# Fitting a nanobody to a charged helical surface

A charged protein surface poses a chemical problem: its polar groups are already well served by water, so a binder that covers them must supply replacement partners while also fitting the nonpolar patches between them. Here that surface belonged to a response regulator transcription factor from Micromonospora, at a largely helical site where arginines and aspartates lay among leucines and prolines.

Target sequence: EWEQVRQAHAELRGLLRRIDDPELRDRLDAVADRLVGAVNRPEGGATVPSTLSPRETDVLACVALGCTNADVADQLGLRPETVKSYLRSAMRKLGAHTRLEVVVAARRAGLLP

Starting nanobody (VHH): QVKLEESGGGSVQTGGSLRLTCAASGRNSRALDRGWFRQAPGKEREFVSGISFIGYWTGYADSVKGRFTISRDNAKNTVDLQMNSLKPEDTAIYYCAAAKNGYELTRPEEYDYWGQGTQVTVSS

Modelled complex:
């Protein structure tokens, strides 16, 4: 149920703020985002969902402008592995298998500027 | 340590405009998602608008959509809220907020840092 999932996600994010290791916290944040994204998928499989998260939107917009994962990681203060996790989450949400496909799908869905 | 400072509040008549600015300073203050919340007397604090760190994601409460515009200037480390067509219902203390890794920027518990607030008063 969505209310329970949102409550659990909020609790997890509260606990993550207590983690002192910023790299571990970033990785756990990305995992939490993927779990919420997987639960939020529309019924019926790979059909494009309605929303990207704020971080997924920033990541995809940068990729659409030609940024590498390292470029995005530097701009967002993240590790490259965390950027990859955001990309995989966006790809899963949009039913895409490549960087080019995910950008095209996001633009078609009106999710990028 | 991140510090947030609001400015631009004040009094205006119905239909008027105000521009709020939130300046962030301090160590690690530049890689943050930002948001505006407001609280009227006797009411709970409510989300007004949010913007992702790079700025490609923006969000608005339904009550302000089409009237308010959020923007950011990462070189100046500021976020602005342009408030047009103001109504008496917009009267509140407006708070800026910042989040390190906000997933759902409409929720106040996602935000790690808060400003002191600035009063906006819209008279009939």
């Amino acid at each position: 149920e969505w209310e329970q999932v949102r409550q659990a996600h909020a609790e997890l994010r509260g606990l993550l703020r207590r983690i002192d290791d910023p790299e571990l916290r970033d990785r756990l944040d990305a995992v939490a985002d993927r779990l919420v994204g997987a639960v939020n998928r529309p019924e019926g499989g790979a059909t494009v969902p309605s929303t990207l998260s704020p971080r997924e939107t920033d990541v995809l917009a940068c990729v659409a402008l030609g940024c590498t994962n390292a470029d995005v990681a530097d701009q967002l203060g993240l590790r490259p592995e965390t950027v990859k996790s955001y990309l995989r989450s966006a790809m899963r949400k949009l039913g895409a298998h490549t960087r080019l496909e995910v950008v095209v799908a996001a633009r078609r869905a009106g999710l990028l500027p | 340590q991140v510090k947030l400072e609001e400015s631009g509040g004040g009094s205006v008549q119905t239909g008027g405009s105000l521009r709020l600015t939130c300046a962030a300073s301090g160590r690690n203050s530049r890689a943050l998602d930002r948001g505006w919340f407001r609280q009227a007397p006797g009411k709970e604090r409510e989300f007004v608008s949010g913007i992702s760190f790079i700025g490609y994601w923006t969000g608005y409460a339904d009550s302000v959509k089409g009237r308010f515009t959020i923007s950011r200037d990462n070189a100046k480390n500021t976020v602005d809220l342009q408030m047009n067509s103001l109504k008496p219902e917009d009267t509140a203390i407006y708070y800026c907020a910042a989040a390190k890794n906000g997933y759902e920027l409409t929720r106040p518990e996602e935000y790690d840092y808060w400003g002191q607030g600035t009063q906006v008063t819209v008279s009939s």

All structures and effects came from computer predictions, and none was measured. Residues are numbered sequentially along each chain, without an antibody numbering scheme.

In the starting model, the binder's CDR2 loop gathered around target D58, CDR1 formed a salt bridge with target R55, and CDR3 reached target R13 and R17. Each round made one or two swaps in the template, meaning the best design so far.

## 1. S52F and N101E

This variant, modelled with the target, was seemingly a weaker binder. Binder S52 in CDR2 had rested against target P54 and hydrogen-bonded to target D58, while the backbone of binder N101 in CDR3 had bonded to target R13. The variant could not be placed reliably. Phenylalanine cannot replace serine's hydrogen bond, although either swap could have been responsible.

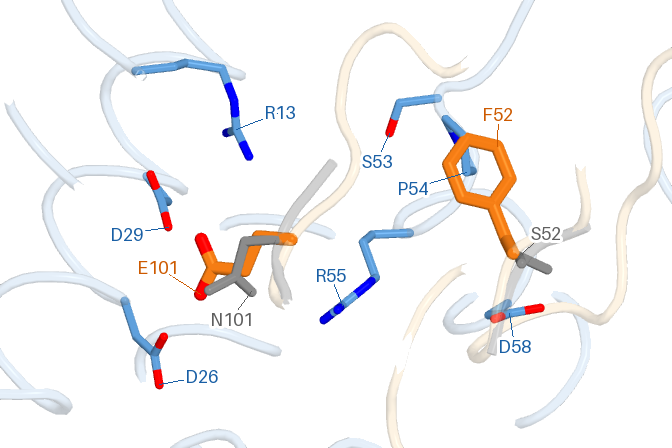
S52F and N101E overlaid on the template's pose near target R13, P54 and D58, with old side chains gray, new ones orange and target residues blue. Each close-up shows one of several predicted models, with close polar atoms joined by dashes; the discussion ignores those that don't recur across predictions.

## 2. W57M

After W57M, the binder was predicted to lose affinity relative to the template. Its CDR2 tryptophan had lain against target P54 and T57, and methionine gave no dependable arrangement. A flexible chain probably made a poor substitute for a broad ring against proline.

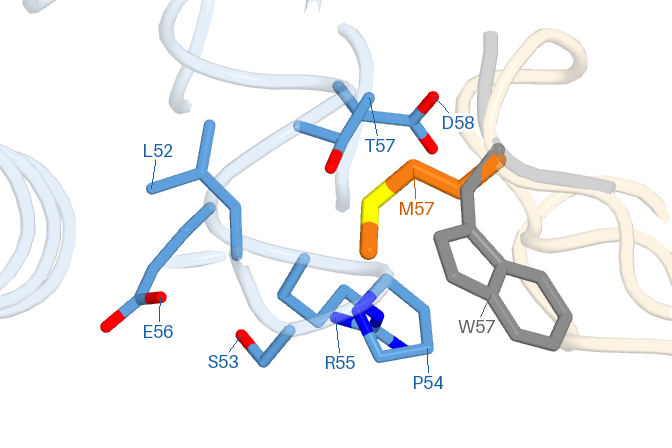
W57M overlaid on the template's pose beside target P54 and T57.

## 3. F53Y and E104T

Following these swaps, the target was predicted to be bound better than by the template. In CDR2, binder Y53 kept the backbone hydrogen bond to target D58 and the contact with L76, but left Q75. In CDR3, binder E104 had grazed target R6, whereas threonine grazed P54. Binder Y103 lost contact with target S53. These shifts did not explain the gain, but both swaps entered the template.

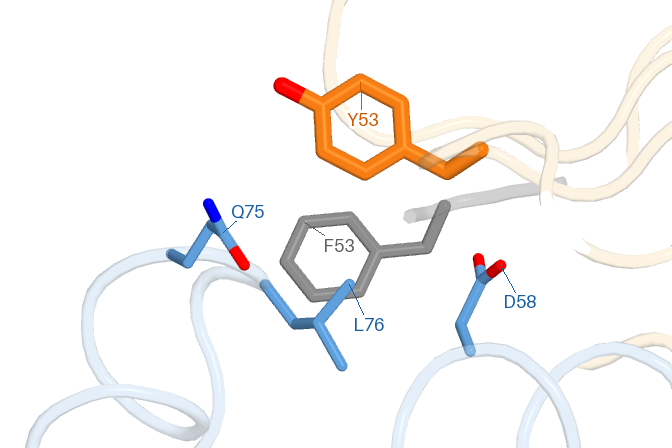
F53Y beside target D58, Q75 and L76.

## 4. W57Y and R107E

This variant was computed to be affinity-lowering. Binder Y57 still covered target P54 and T57 and added S53. In CDR3, binder R107 had sat near the like-charged target R13, which glutamate now touched. Both changes looked chemically reasonable, and the contacts left the loss unexplained.

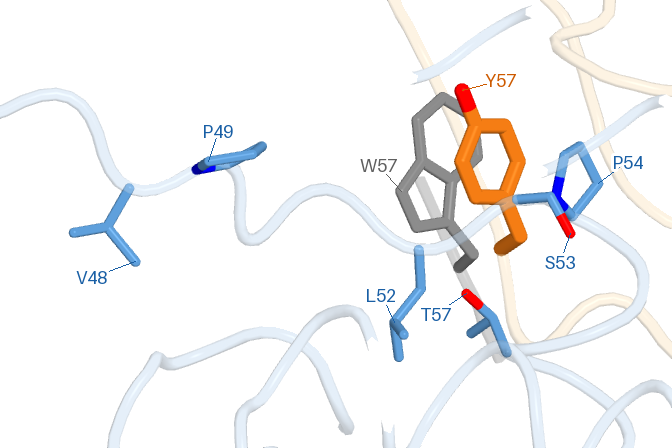
W57Y beside target S53, P54 and T57.

## 5. I54T and Y103S

In the model, this pair seemingly made a much weaker binder, with no trustworthy placement. Binder I54 in CDR2 had nestled against target D58 and L76, and binder Y103 against target L16 and R25. Both swaps removed nonpolar surface, a plausible cost that could not be divided between them.

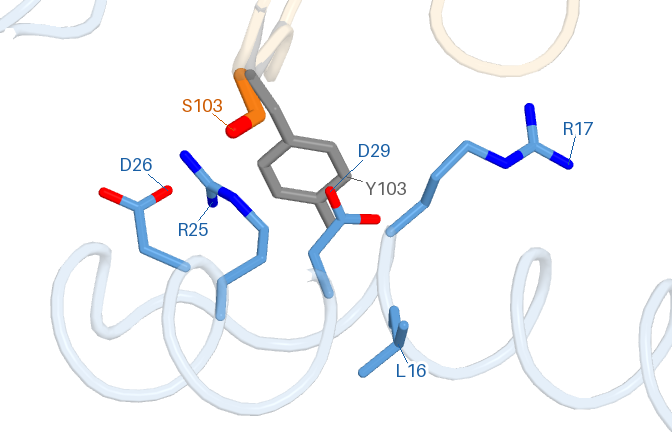
Y103S overlaid on the template's pose near target L16 and R25.

## 6. I54H and Y56V

After these CDR2 swaps, a large loss in affinity was predicted, and the binding geometry became uncertain. Binder Y56 had spanned target D58, A61 and P113, probably too far a reach for valine. Histidine also brought a polar ring to the position that had faced target L76.

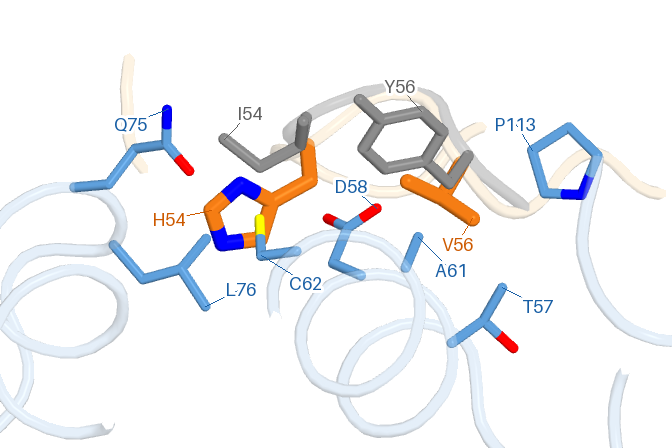
I54H and Y56V overlaid on the template's pose near target D58, A61, L76 and P113.

## 7. W57N and T106I

Following this pair, the target was expected to be bound far worse, and no clear complex emerged. Binder T106 in CDR3 had made no persistent contact. Suspicion therefore fell on the small, polar asparagine replacing the ring over target P54 and T57, though an indirect effect of isoleucine remained possible.

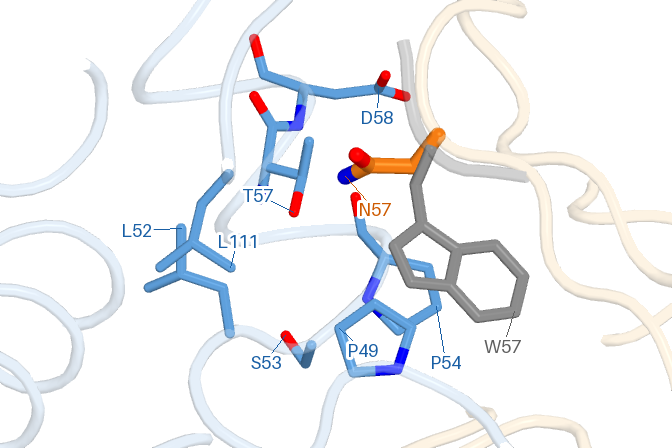
W57N overlaid on the template's pose near target P54 and T57.

## 8. I54Y and G59M

The prediction classed this variant as affinity-lowering, without settling on a binding mode. Tyrosine may have been too bulky for the space beside target D58 and L76. Binder G59 had no lasting target contact, but replacing a glycine can also disturb backbone shape.

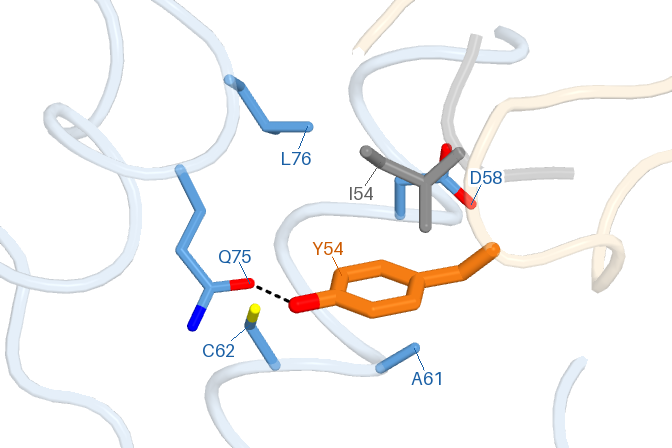
I54Y near target D58, C62 and L76.

## 9. S52A

The modelled S52A variant appeared to be a far weaker binder and could not be positioned with confidence. Alanine is simply serine without its hydroxyl, so this single swap suggested that the side-chain hydrogen bond to target D58 mattered greatly. Being small was not enough.

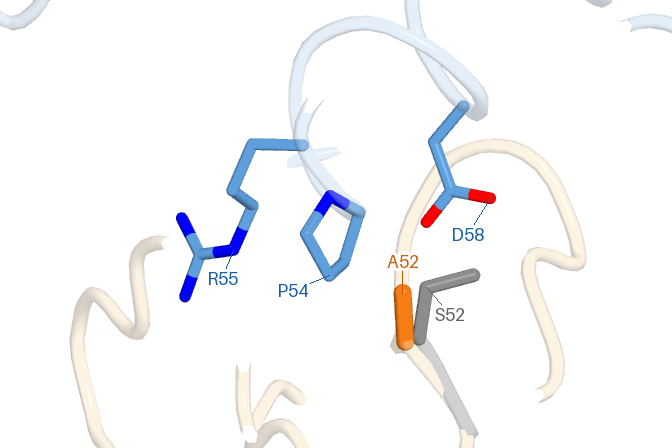
S52A overlaid on the template's pose beside target P54, R55 and D58.

## 10. S52R and W57Y

After these swaps, the binder showed a steep predicted drop in affinity and no reliable fit. Arginine could in principle pair with target D58, but probably needed more room than serine had occupied beside target P54. The smaller ring at binder position 57 may also have contributed.

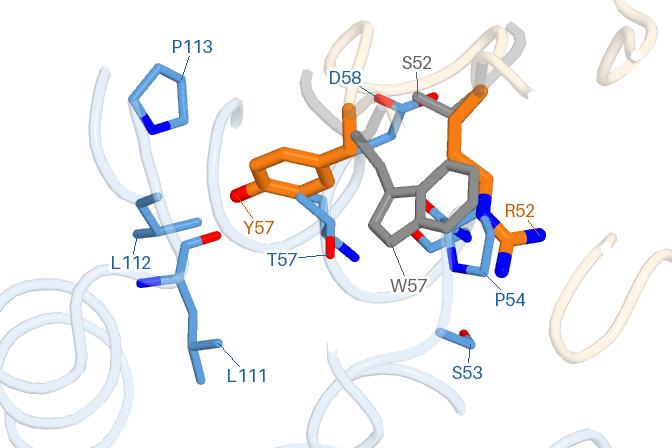
S52R and W57Y overlaid on the template's pose near target P54, T57 and D58.

## 11. I54N

Following I54N, the target was predicted to be bound much worse, with the binder's placement unresolved. Asparagine is near isoleucine in size, but its amide needs hydrogen-bond partners that the side chain of target L76 cannot provide. This position seemed to call for hydrocarbon.

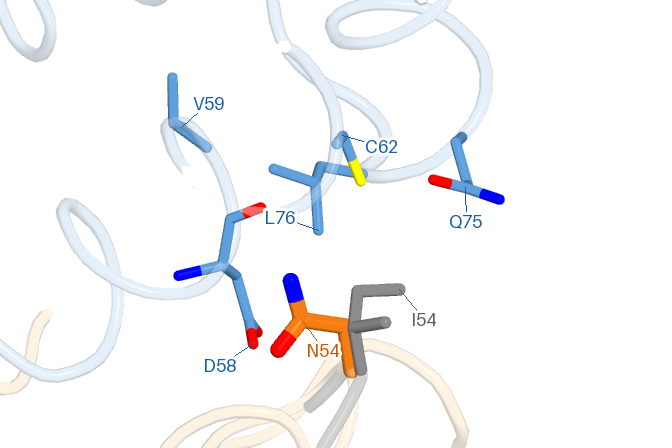
I54N overlaid on the template's pose near target D58, C62 and L76.

## 12. Y56I

Variant Y56I was computed to be strongly affinity-lowering and yielded no convincing arrangement. Isoleucine kept nonpolar character but gave up the flat ring that had covered target D58, A61 and P113. Shape and reach probably mattered here as well as hydrophobicity.

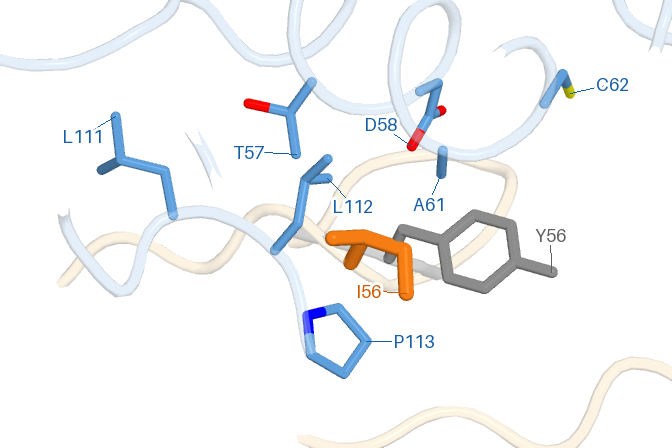
Y56I near target D58, A61 and P113.

## 13. I54L

Modelled with the target, the I54L variant was seemingly a much stronger binder. Leucine kept isoleucine's backbone bond to target D58 and its contacts with D58 and L76. Elsewhere, binder Y103 gained contact and a hydrogen bond with target D26, while binder G55 lost its backbone bond to target D58.

Moving the side-chain branch one carbon outward may have let the loop settle better, although the contacts alone did not explain so large a gain. L54 joined the template.

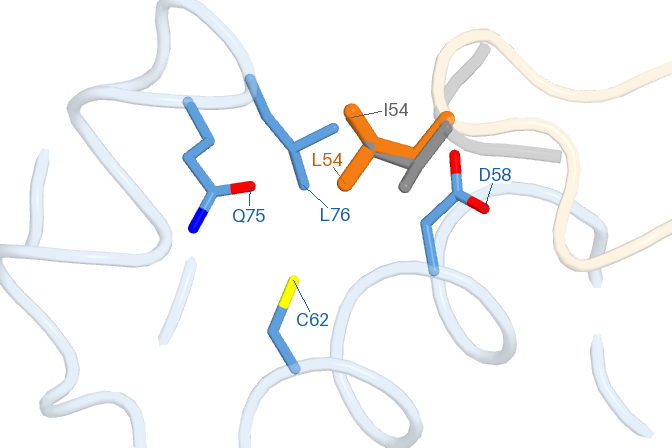
I54L beside target D58, C62 and L76.

## 14. Y103T and T106A

After these CDR3 swaps, predicted affinity was about level with the template, which stayed unchanged. Binder Y103 had hydrogen-bonded to target D26 and leaned on D26, D29 and S53, whereas threonine only brushed the area. Position 106 still made no lasting contact. Binder N101 gained contact and a backbone bond with target R25, perhaps compensating.

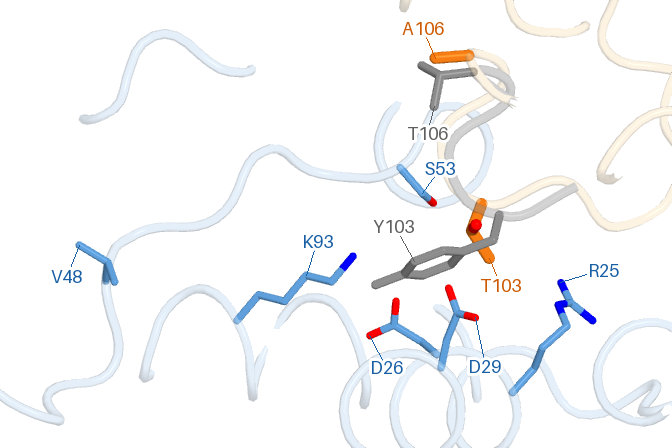
Y103T and T106A with target R25, D26, D29 and S53.

## 15. S52W and G59M

Following this pair, the target was expected to be bound far worse, and the model found no dependable placement. Tryptophan removed the hydroxyl that had bonded to target D58 and probably crowded target P54. Methionine again replaced a glycine without steady contacts, and its share was unknown.

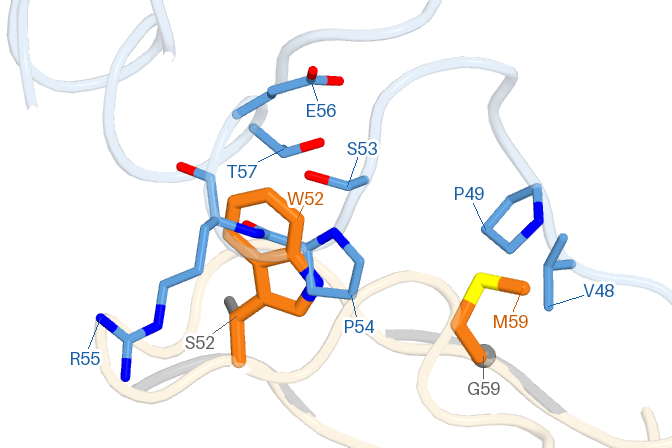
S52W and G59M overlaid on the template's pose near target S53, P54 and R55.

## 16. A31Y and Y56F

This variant was predicted to be affinity-enhancing. In CDR1, binder Y31 kept alanine's backbone bond to target R55 and extended over target Q75, L76 and G77. Binder F56 retained tyrosine's contacts, suggesting that the hydroxyl was dispensable, and binder N101 gained a backbone bond to target R25. The added surface at position 31 was a plausible explanation, but neither swap was tested alone. Both were carried forward.

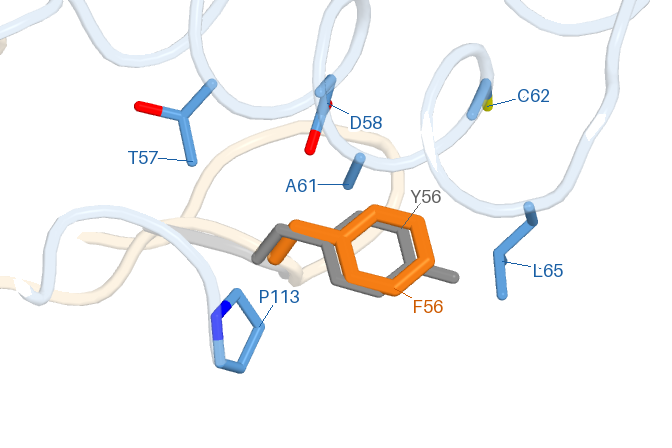
Y56F beside target D58, A61 and P113.

## 17. L32Y and D33W

This CDR1 variant appeared in the model to be a far weaker binder, with no credible fit. Binder L32 had only skimmed target R55, but binder D33 had formed a salt bridge with it, despite lying near the like-charged target D58. Losing that bridge, adding two bulky rings, or both could explain the result.

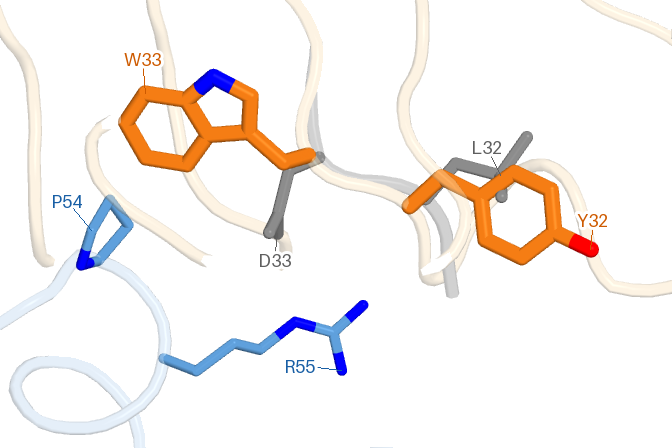
L32Y and D33W overlaid on the template's pose near target P54 and R55.

## 18. S52Y and N101R

After these swaps, predicted affinity fell sharply and the binder's position was uncertain. Tyrosine carries a hydroxyl, but probably held it too far out to reproduce serine's bond to target D58. Arginine also brought positive charge to a position whose backbone had bonded to target R25.

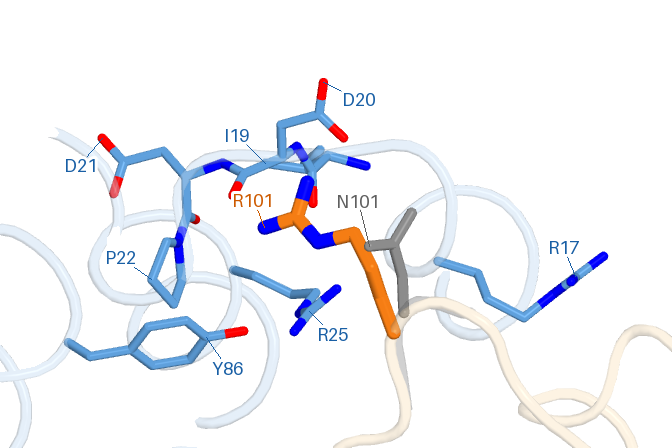
N101R overlaid on the template's pose near target R17, D20 and R25.

## 19. K100E and T104L

Following these CDR3 swaps, the target was predicted to be bound worse than by the template. Binder E100 made a backbone bond to target R55, which lysine had only grazed. However, binder L104 lost threonine's light touch on target P54, and binder E109 lost its backbone bond to target R17. Those losses may have outweighed the new bond.

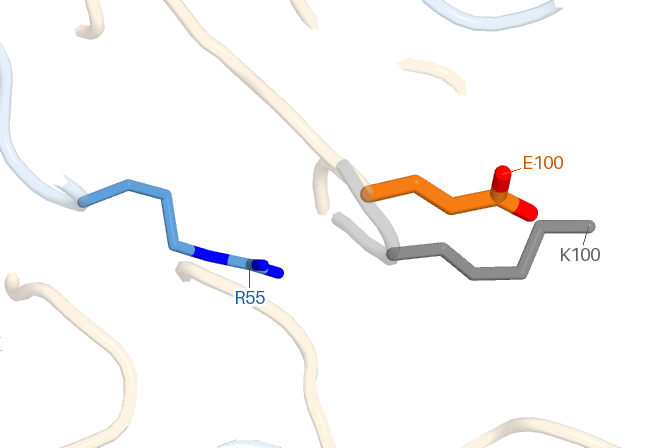
K100E beside target R55.

## What the target wanted from a binder

The best design came from round 16 and carried A31Y, F53Y, I54L, Y56F and E104T. It had a confidently modelled interface and was predicted to bind far better than the starting nanobody.

Final sequence: QVKLEESGGGSVQTGGSLRLTCAASGRNSRYLDRGWFRQAPGKEREFVSGISYLGFWTGYADSVKGRFTISRDNAKNTVDLQMNSLKPEDTAIYYCAAAKNGYTLTRPEEYDYWGQGTQVTVSS

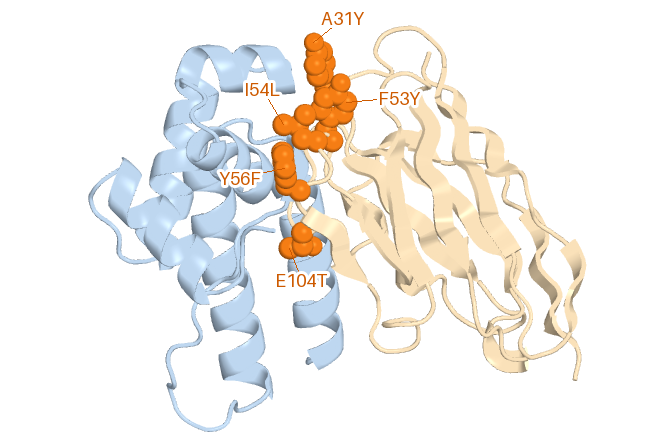
The final complex, with the target pale blue, the binder pale orange and side chains that differ from the start as orange spheres.

The predictions favored an interface centred on target D58, held by the binder's S52 hydroxyl and the backbone of positions 53, 54 and 56. Around it, they favored leucine at binder position 54 against target L76, an aromatic ring at 56 over target A61 and P113, and tryptophan at 57 over target P54 and T57. Tyrosines at binder positions 31 and 53 also met target L76, though each arrived with another swap.

The best model kept salt bridges from binder D33 to target R55 and from binder D112 to target R17. Binder position 103 seemed more tolerant, accepting threonine alongside T106A.

The predictions argued against replacing binder S52, putting polar or aromatic side chains at 54, or giving up the rings at 56 and 57. Charge reversals near target arginines brought no predicted benefit in the pairs tried.